# Reading a minibinder's interface with a ferritin-like protein

The target is a ferritin-like diiron domain-containing protein from Heliobacteriaceae, or possibly one domain of it.

Target sequence: MVRTKENILKALVYEQAAYYNYRKFAEEAKKEGLPEVVEVFQELAGQELEHKNKLLSQLKKLVPPDLTRGKRRLSVIPGPNNS

The starting minibinder, 94 residues long: NLNLSPEEALELADEVLKKLKKIFKKYLGVDIDSIVKAAIDKFPKDVSKEVVERLVKQAEKLDEVNDVEFYVDALNNAAEVKRYLLEELEEEAQ

A model of the two together, with the target as the first chain:
Amino acid sequence: MVRTKENILKALVYEQAAYYNYRKFAEEAKKEGLPEVVEVFQELAGQELEHKNKLLSQLKKLVPPDLTRGKRRLSVIPGPNNS
Amino acid sequence: NLNLSPEEALELADEVLKKLKKIFKKYLGVDIDSIVKAAIDKFPKDVSKEVVERLVKQAEKLDEVNDVEFYVDALNNAAEVKRYLLEELEEEAQ
Repeated sequence: MVRTKENILKALVYEQAAYYNYRKFAEEAKKEGLPEVVEVFQELAGQELEHKNKLLSQLKKLVPPDLTRGKRRLSVIPGPNNS
Repeated sequence: NLNLSPEEALELADEVLKKLKKIFKKYLGVDIDSIVKAAIDKFPKDVSKEVVERLVKQAEKLDEVNDVEFYVDALNNAAEVKRYLLEELEEEAQ
């Protein structure tokens, strides 16, 4: 159980980093005038958010119930994701 | 009020990570030090002003919230800030 929680957490960090890199790559492709490549990187970034959400859903099942959707307002400002 | 120096931003990231280490150890039994170290090079080198601003707000709420999603988001933001600033500090300290 502890190893799996650790692996999920590690994967969540990797997914977030991949998301940011794809966004950066899309911006660089846009500056170089490669709109089809921009679209691919934007799509890949969206897929990383989906992966992150799947992993987070599993992690929520493995933590004490009071750590899921606690007693407070919506979480932090979204920036690049749908949160 | 978000005009943090690089040193101040690094101190904030380290403070957040120190609190998160206790939280993840307590509730998940996981030691995040190796996770942060292994993952930190995966973040892009550039840190945006927005990531630092978000980290400030997360640090203010860290003792008030009880939400694993919030903790994961804070971990990711602190790692990203630390990624950029560790590179600068290594150049200056080396």

The target's site combines a helical surface, including Leu9, Val13, Tyr20, Leu56 and Lys60, with a loop carrying Val63 and Leu67. All structures here are computed, and every change in binding is a prediction rather than a measurement.

Each variant makes one or more swaps in the binder and is compared with the running best, initially the starting design.

## 1. Position 67

Q: Binder Asp67, in a loop, only grazes target Leu67 and Gly70. What comes of changing aspartate 67 to asparagine?

A: The swap is predicted to be neutral and is not kept. Asparagine brushes the same residues and target Thr68, suggesting that the charge matters little.

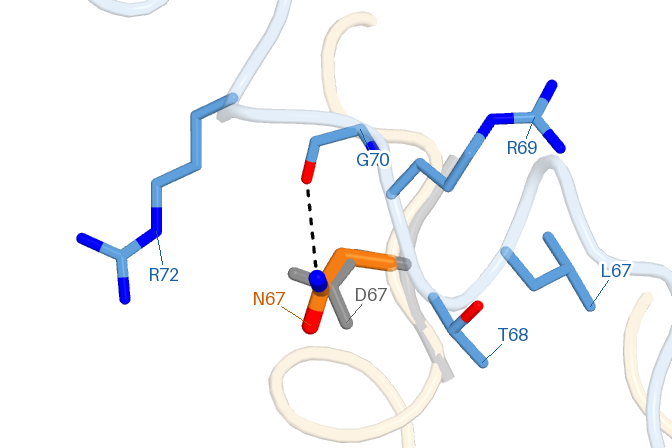
Aspartate 67 to asparagine near target Leu67, Thr68 and Gly70, with the old side chain gray, the new one orange and target residues blue. In every panel, a dashed line is a polar contact in that particular model; the discussion ignores those that don't recur across predictions.

## 2. Position 69

Q: In helix 4, binder Glu69 lies against target Leu56 and forms a salt bridge with target Lys60. How does glutamate 69 to tyrosine fare?

A: It is predicted to be harmful, so glutamate stays. Tyrosine touches both target residues, but its uncharged ring probably cannot compensate for the lost salt bridge.

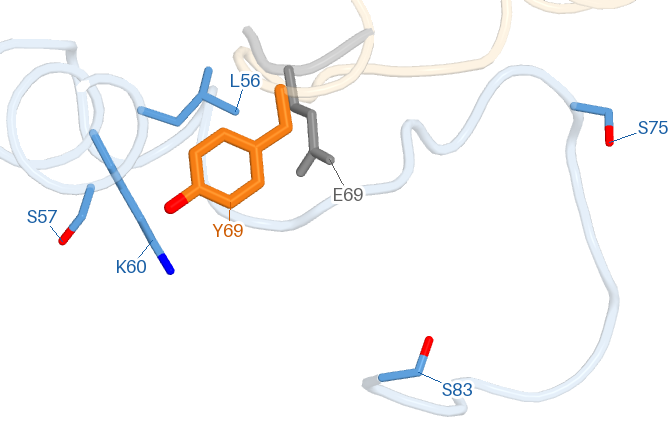
Glutamate 69 to tyrosine beside target Leu56 and Lys60.

## 3. Position 28

Q: Binder Leu28, in helix 1, rests against target Lys5 and Val63. What follows from leucine 28 to aspartate?

A: This is predicted to be severely deleterious, and leucine stays. No reliable bound arrangement emerges. A short, charged side chain plausibly suits neither the valine nor the lysine's hydrocarbon stem.

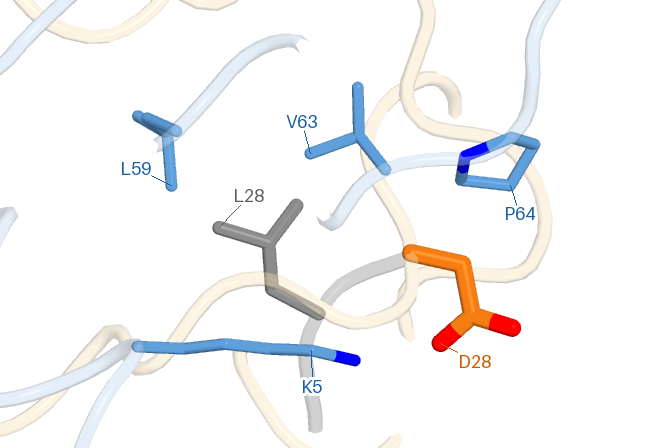
Leucine 28 to aspartate, overlaid on the earlier pose near target Lys5 and Val63.

## 4. Position 32

Q: Binder Ile32, in helix 2, has no consistent contact with the target. Does isoleucine 32 to tryptophan matter?

A: The swap is predicted to be very harmful and is dropped. The binder cannot be placed with confidence, so contacts offer no explanation. Perhaps the bulky ring disturbs the binder's own packing.

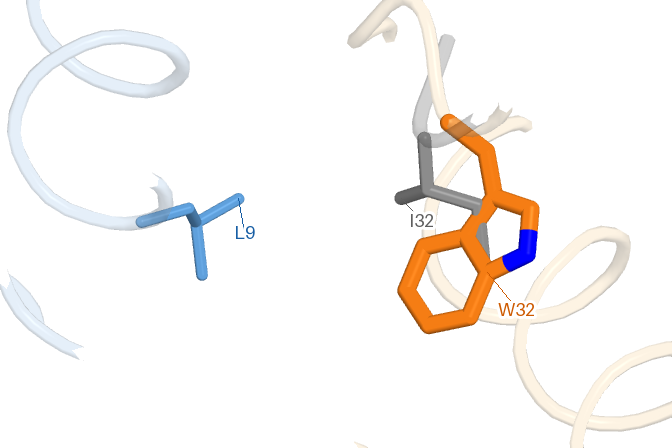
Isoleucine 32 to tryptophan near target Leu9.

## 5. Position 43

Q: From a loop, binder Phe43 covers target Val13, Gln16, Ala17 and Tyr20. What does phenylalanine 43 to leucine do?

A: Although predicted to be harmless, it is not adopted. Leucine retains target Gln16 and Ala17, while binder Lys42 loses its backbone hydrogen bond to target Asn21 and binder Leu28 gains one to target Lys5. A smaller hydrophobic group apparently suffices.

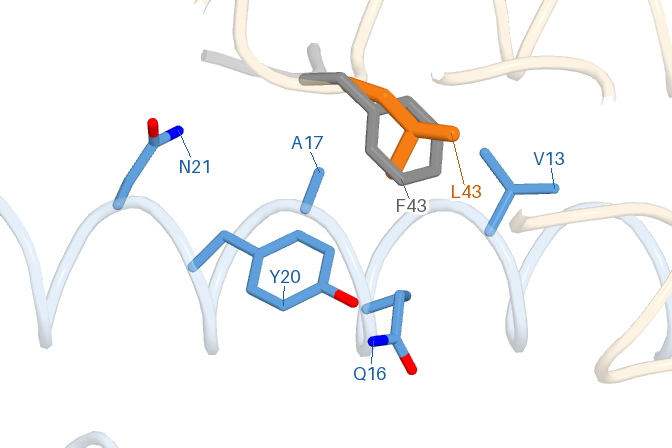
Phenylalanine 43 to leucine among target Val13, Gln16, Ala17 and Tyr20.

## 6. Position 35

Q: Binder Ile35, in helix 2, sits against target Glu6, Leu9 and Lys10. What is the effect of isoleucine 35 to histidine?

A: The effect is predicted to be deleterious, and isoleucine remains. Histidine keeps those neighbours and hydrogen-bonds to the backbone of target Glu6, but binder Ala39 loses target Tyr14, among other shifts. A polar ring may fit poorly here, even with an added hydrogen bond.

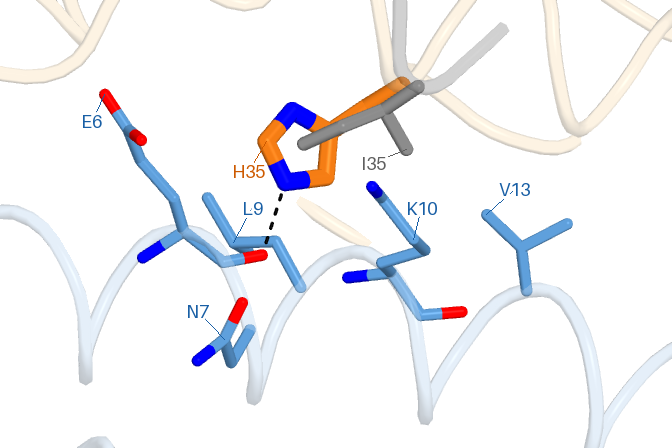
Isoleucine 35 to histidine beside target Glu6, Leu9 and Lys10.

## 7. Positions 44, 61 and 69

Q: The binder's loop residue Pro44 touches target Tyr20, its Lys61 in helix 3 has no regular target partner, and its Glu69 pairs with target Lys60. What happens with proline 44 to isoleucine, lysine 61 to glutamate and glutamate 69 to lysine?

A: Together they are predicted to be severely harmful, and none is kept. No dependable complex emerges. Repulsion from target Lys60 or a loop loosened without proline could contribute, but neither is isolated.

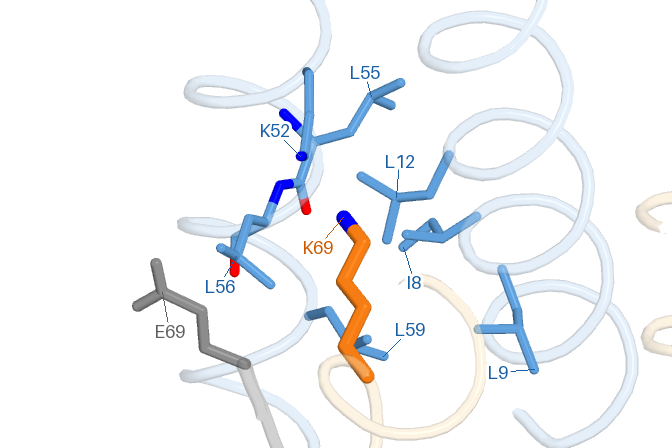
Glutamate 69 to lysine, overlaid on the earlier pose with target Lys52, Leu56 and Leu59.

## 8. Position 80

Q: Binder Glu80, in helix 4, leans on target Tyr20. How does glutamate 80 to tyrosine fare?

A: It is predicted to be beneficial, and the variant becomes the running best. The partner is still target Tyr20, whose ring probably packs better against another aromatic ring than against a charged side chain.

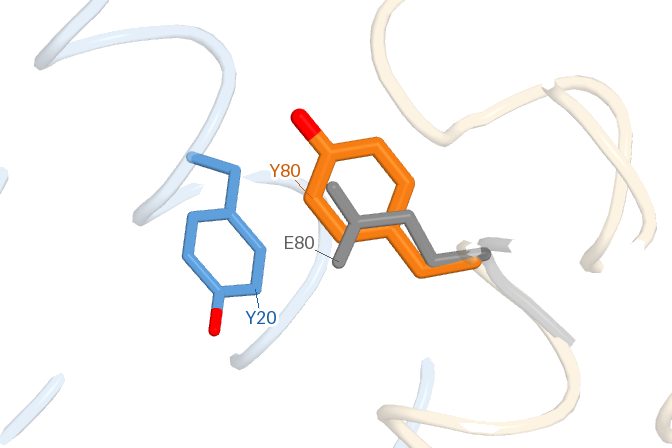
Glutamate 80 to tyrosine beside target Tyr20.

## 9. Position 15

Q: Binder Glu15, in helix 1, makes no lasting target contact. Does reversing its charge, glutamate 15 to lysine, matter?

A: The reversal is predicted to be neutral and is left out. Lysine finds no target partner either, which likely explains the indifference.

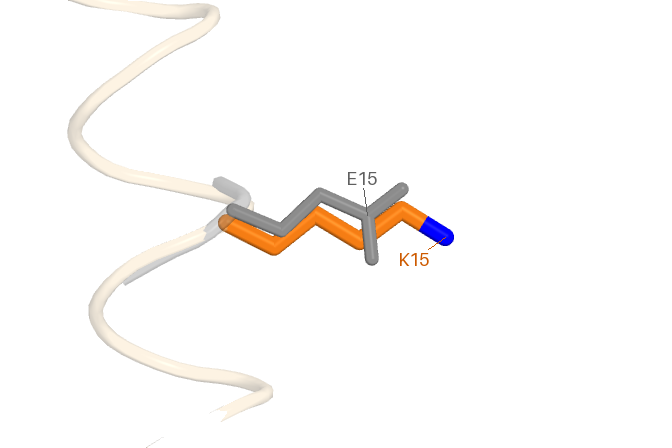
Glutamate 15 to lysine, with no target residue close enough to draw.

## 10. Positions 32, 63 and 69

Q: Binder Ile32 now grazes target Leu9, binder Asp63 in helix 3 lacks a steady target partner, and binder Glu69 bridges to target Lys60. What comes of isoleucine 32 to leucine, aspartate 63 to valine and glutamate 69 to tryptophan?

A: The set is predicted to be harmful and is discarded. The new leucine and valine do not engage the target, while tryptophan lies against target Leu56 and Lys60. The missing salt bridge is a plausible cause, as in variant 2, though the other swaps may contribute.

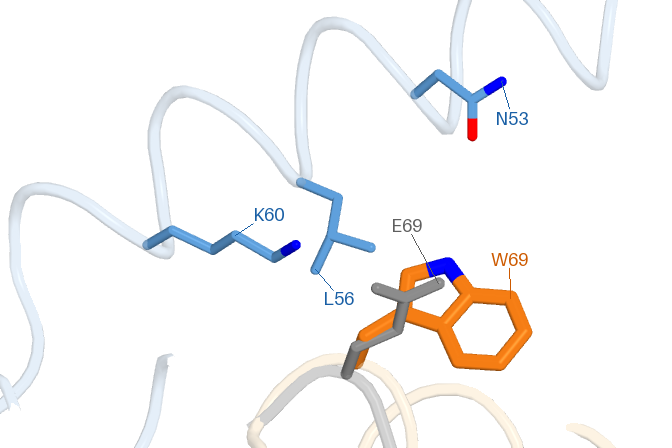
Glutamate 69 to tryptophan near target Asn53, Leu56 and Lys60.

## 11. Positions 35, 45 and 65

Q: Binder Ile35 meets target Glu6, Leu9 and Lys10. In the binder's loops, Lys45 skims target Lys24 and Val65 has no consistent target contact. What about isoleucine 35 to histidine, lysine 45 to glutamine and valine 65 to glutamate?

A: This combination is predicted to be strongly deleterious and is dropped. Histidine repeats its earlier contacts, glutamine skims target Lys24, and glutamate brushes target Gly70 and Lys71. Binder Ala39 and Leu75 lose target Tyr14 and Val13, respectively. Given variant 6, histidine probably explains part of the decline.

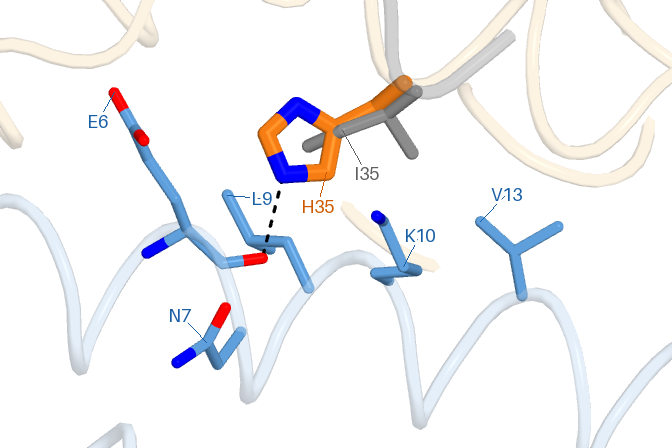
Isoleucine 35 to histidine among target Glu6, Leu9, Lys10 and Val13.

## 12. Position 66

Q: In the running best, binder loop residue Asn66 only lightly touches target Asp66, Leu67 and Gly70. What does asparagine 66 to lysine do?

A: It is predicted to be harmless, but asparagine stays. Lysine rests on target Leu67 without forming a salt bridge to target Asp66, so its charge seems to add little.

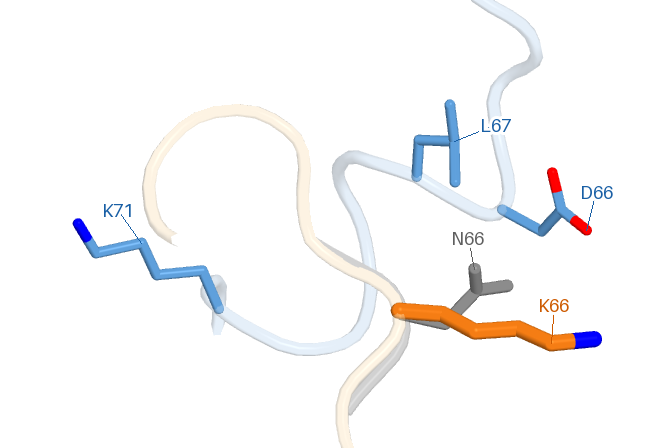
Asparagine 66 to lysine near target Asp66, Leu67 and Lys71.

## 13. Position 28

Q: Binder Leu28 still contacts target Lys5 and Val63. What follows from leucine 28 to tyrosine?

A: The swap is predicted to be very harmful and is not kept. Tyrosine retains target Val63 and makes a backbone hydrogen bond to target Lys5. Despite some new contacts elsewhere, binder Tyr27 loses target Pro64, and binder Val68 loses its backbone hydrogen bond with target Leu67. The larger ring may displace the target's loop.

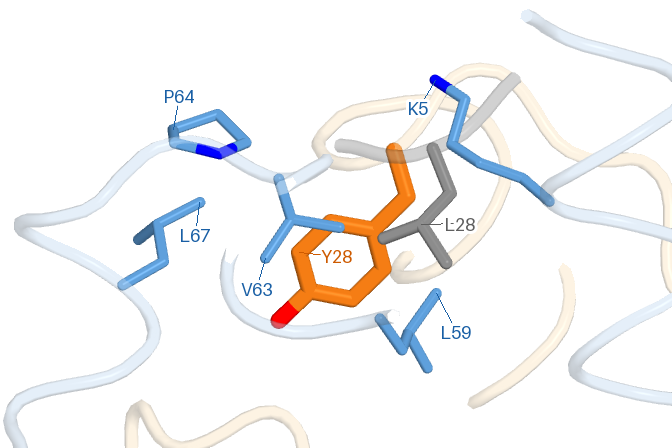
Leucine 28 to tyrosine beside target Lys5, Val63, Pro64 and Leu67.

## 14. Position 46

Q: Binder Asp46, in a loop, forms a salt bridge with target Lys24. Does aspartate 46 to glutamate make a difference?

A: The longer side chain is predicted to be neutral, and aspartate remains. The bridge persists, suggesting that either acid can reach the lysine.

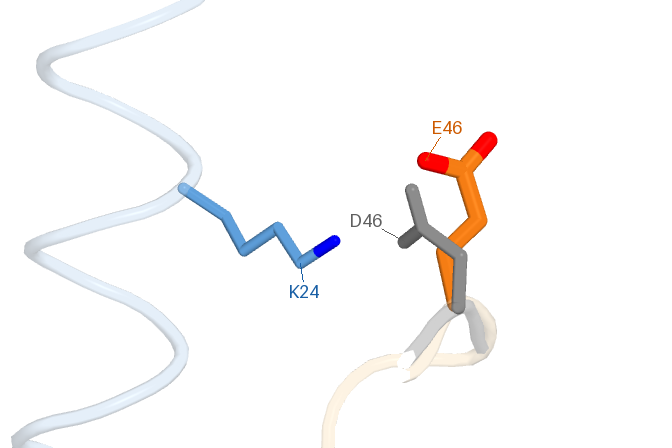
Aspartate 46 to glutamate beside target Lys24.

## 15. Positions 71, 79 and 87

Q: In binder helix 4, Tyr71 grazes target Leu67, while Ala79 and Glu87 have no steady target partners. What happens with tyrosine 71 to tryptophan, alanine 79 to isoleucine and glutamate 87 to alanine?

A: The trio is predicted to be helpful and joins the running best. Tryptophan settles against target Leu67, isoleucine reaches target Val13, and alanine stays unengaged. Binder Leu28 also gains target Leu59, though binder Val68 loses target Val63. Fuller hydrophobic packing is a likely reason, but no single swap can be credited.

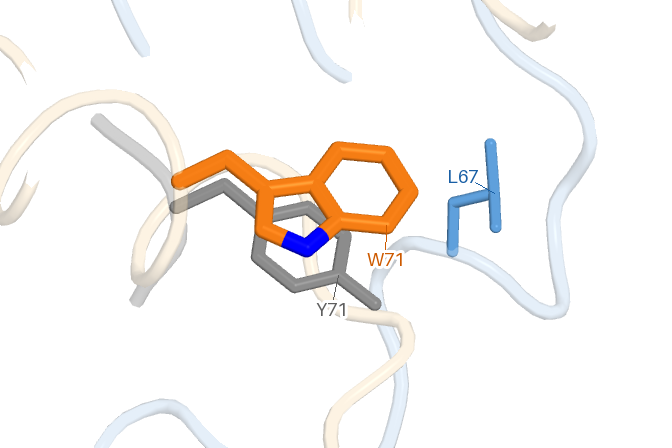
Tyrosine 71 to tryptophan beside target Leu67.

## 16. Position 85

Q: Binder Leu85, in helix 4, has no regular contact with the target. How does leucine 85 to alanine fare?

A: It is predicted to be beneficial and is carried forward. Alanine has no target partner either. Binder Val68 regains target Val63, while binder Ala39 loses target Val13 and binder Asp73 loses its salt bridge with target Lys52. These shifts do not clearly explain the gain.

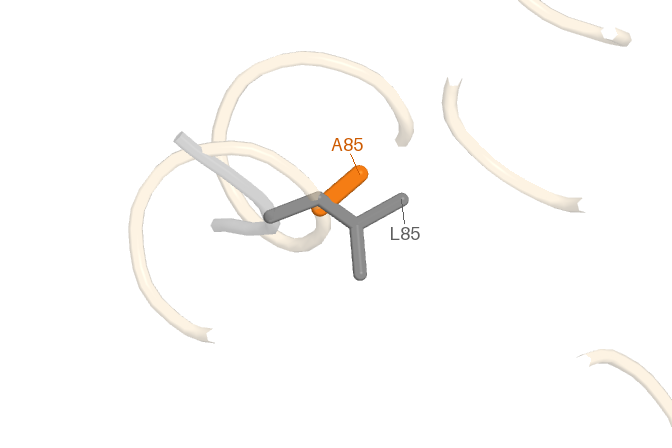
Leucine 85 to alanine, with no target residue close enough to draw.

## 17. Position 65

Q: Binder loop residue Val65 now rests against target Lys71. What is the effect of valine 65 to isoleucine?

A: The swap is predicted to be neutral, so valine stays. Isoleucine does not hold that contact, which suggests the contact contributes little.

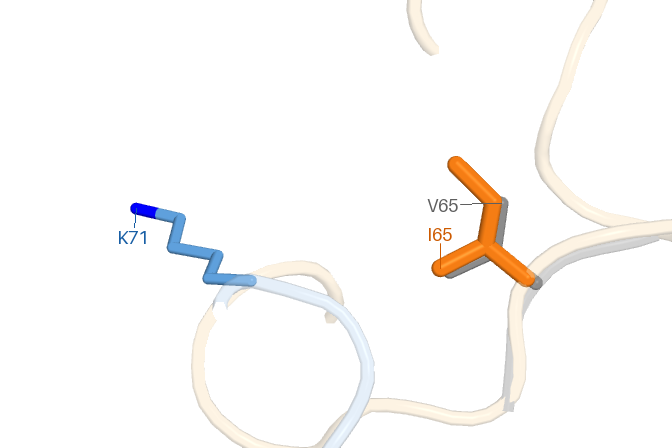
Valine 65 to isoleucine near target Lys71.

## What the predictions favor

The overall best is variant 16, which carries Trp71, Ile79, Tyr80, Ala85 and Ala87. It is predicted to be far better than the start, with a confidently modelled interface.

Its sequence: NLNLSPEEALELADEVLKKLKKIFKKYLGVDIDSIVKAAIDKFPKDVSKEVVERLVKQAEKLDEVNDVEFWVDALNNAIYVKRYALAELEEEAQ

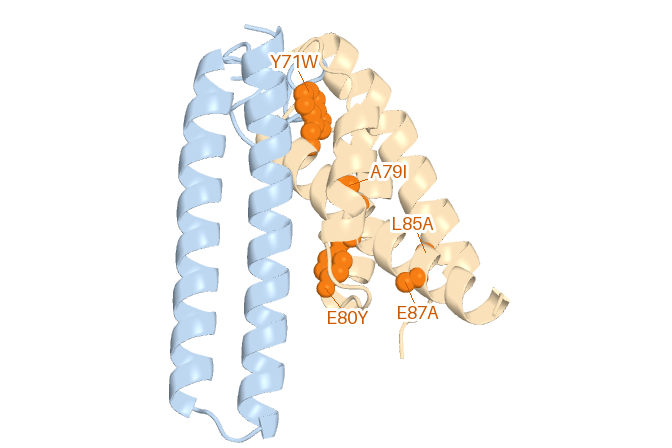
The final complex, with the target pale blue, the binder pale orange and side chains that differ from the start as orange spheres.

The predictions favor hydrophobic packing supported by charge pairing. They prefer leucine at binder position 28, against target Val63, and isoleucine at 35, against target Leu9. Tyrosine at binder position 80 suits target Tyr20, and glutamate at 69 complements target Lys60. Binder Trp71 and Ile79 cover target Leu67 and Val13, though they are favored only as a group with binder Ala87. Alanine is favored at binder position 85 for unclear reasons.

Elsewhere in the binder, position 43 accepts phenylalanine or leucine, and 46 accepts either acid. The predictions argue against aspartate or tyrosine at 28, tryptophan at 32, histidine at 35, and giving up the salt bridge at 69.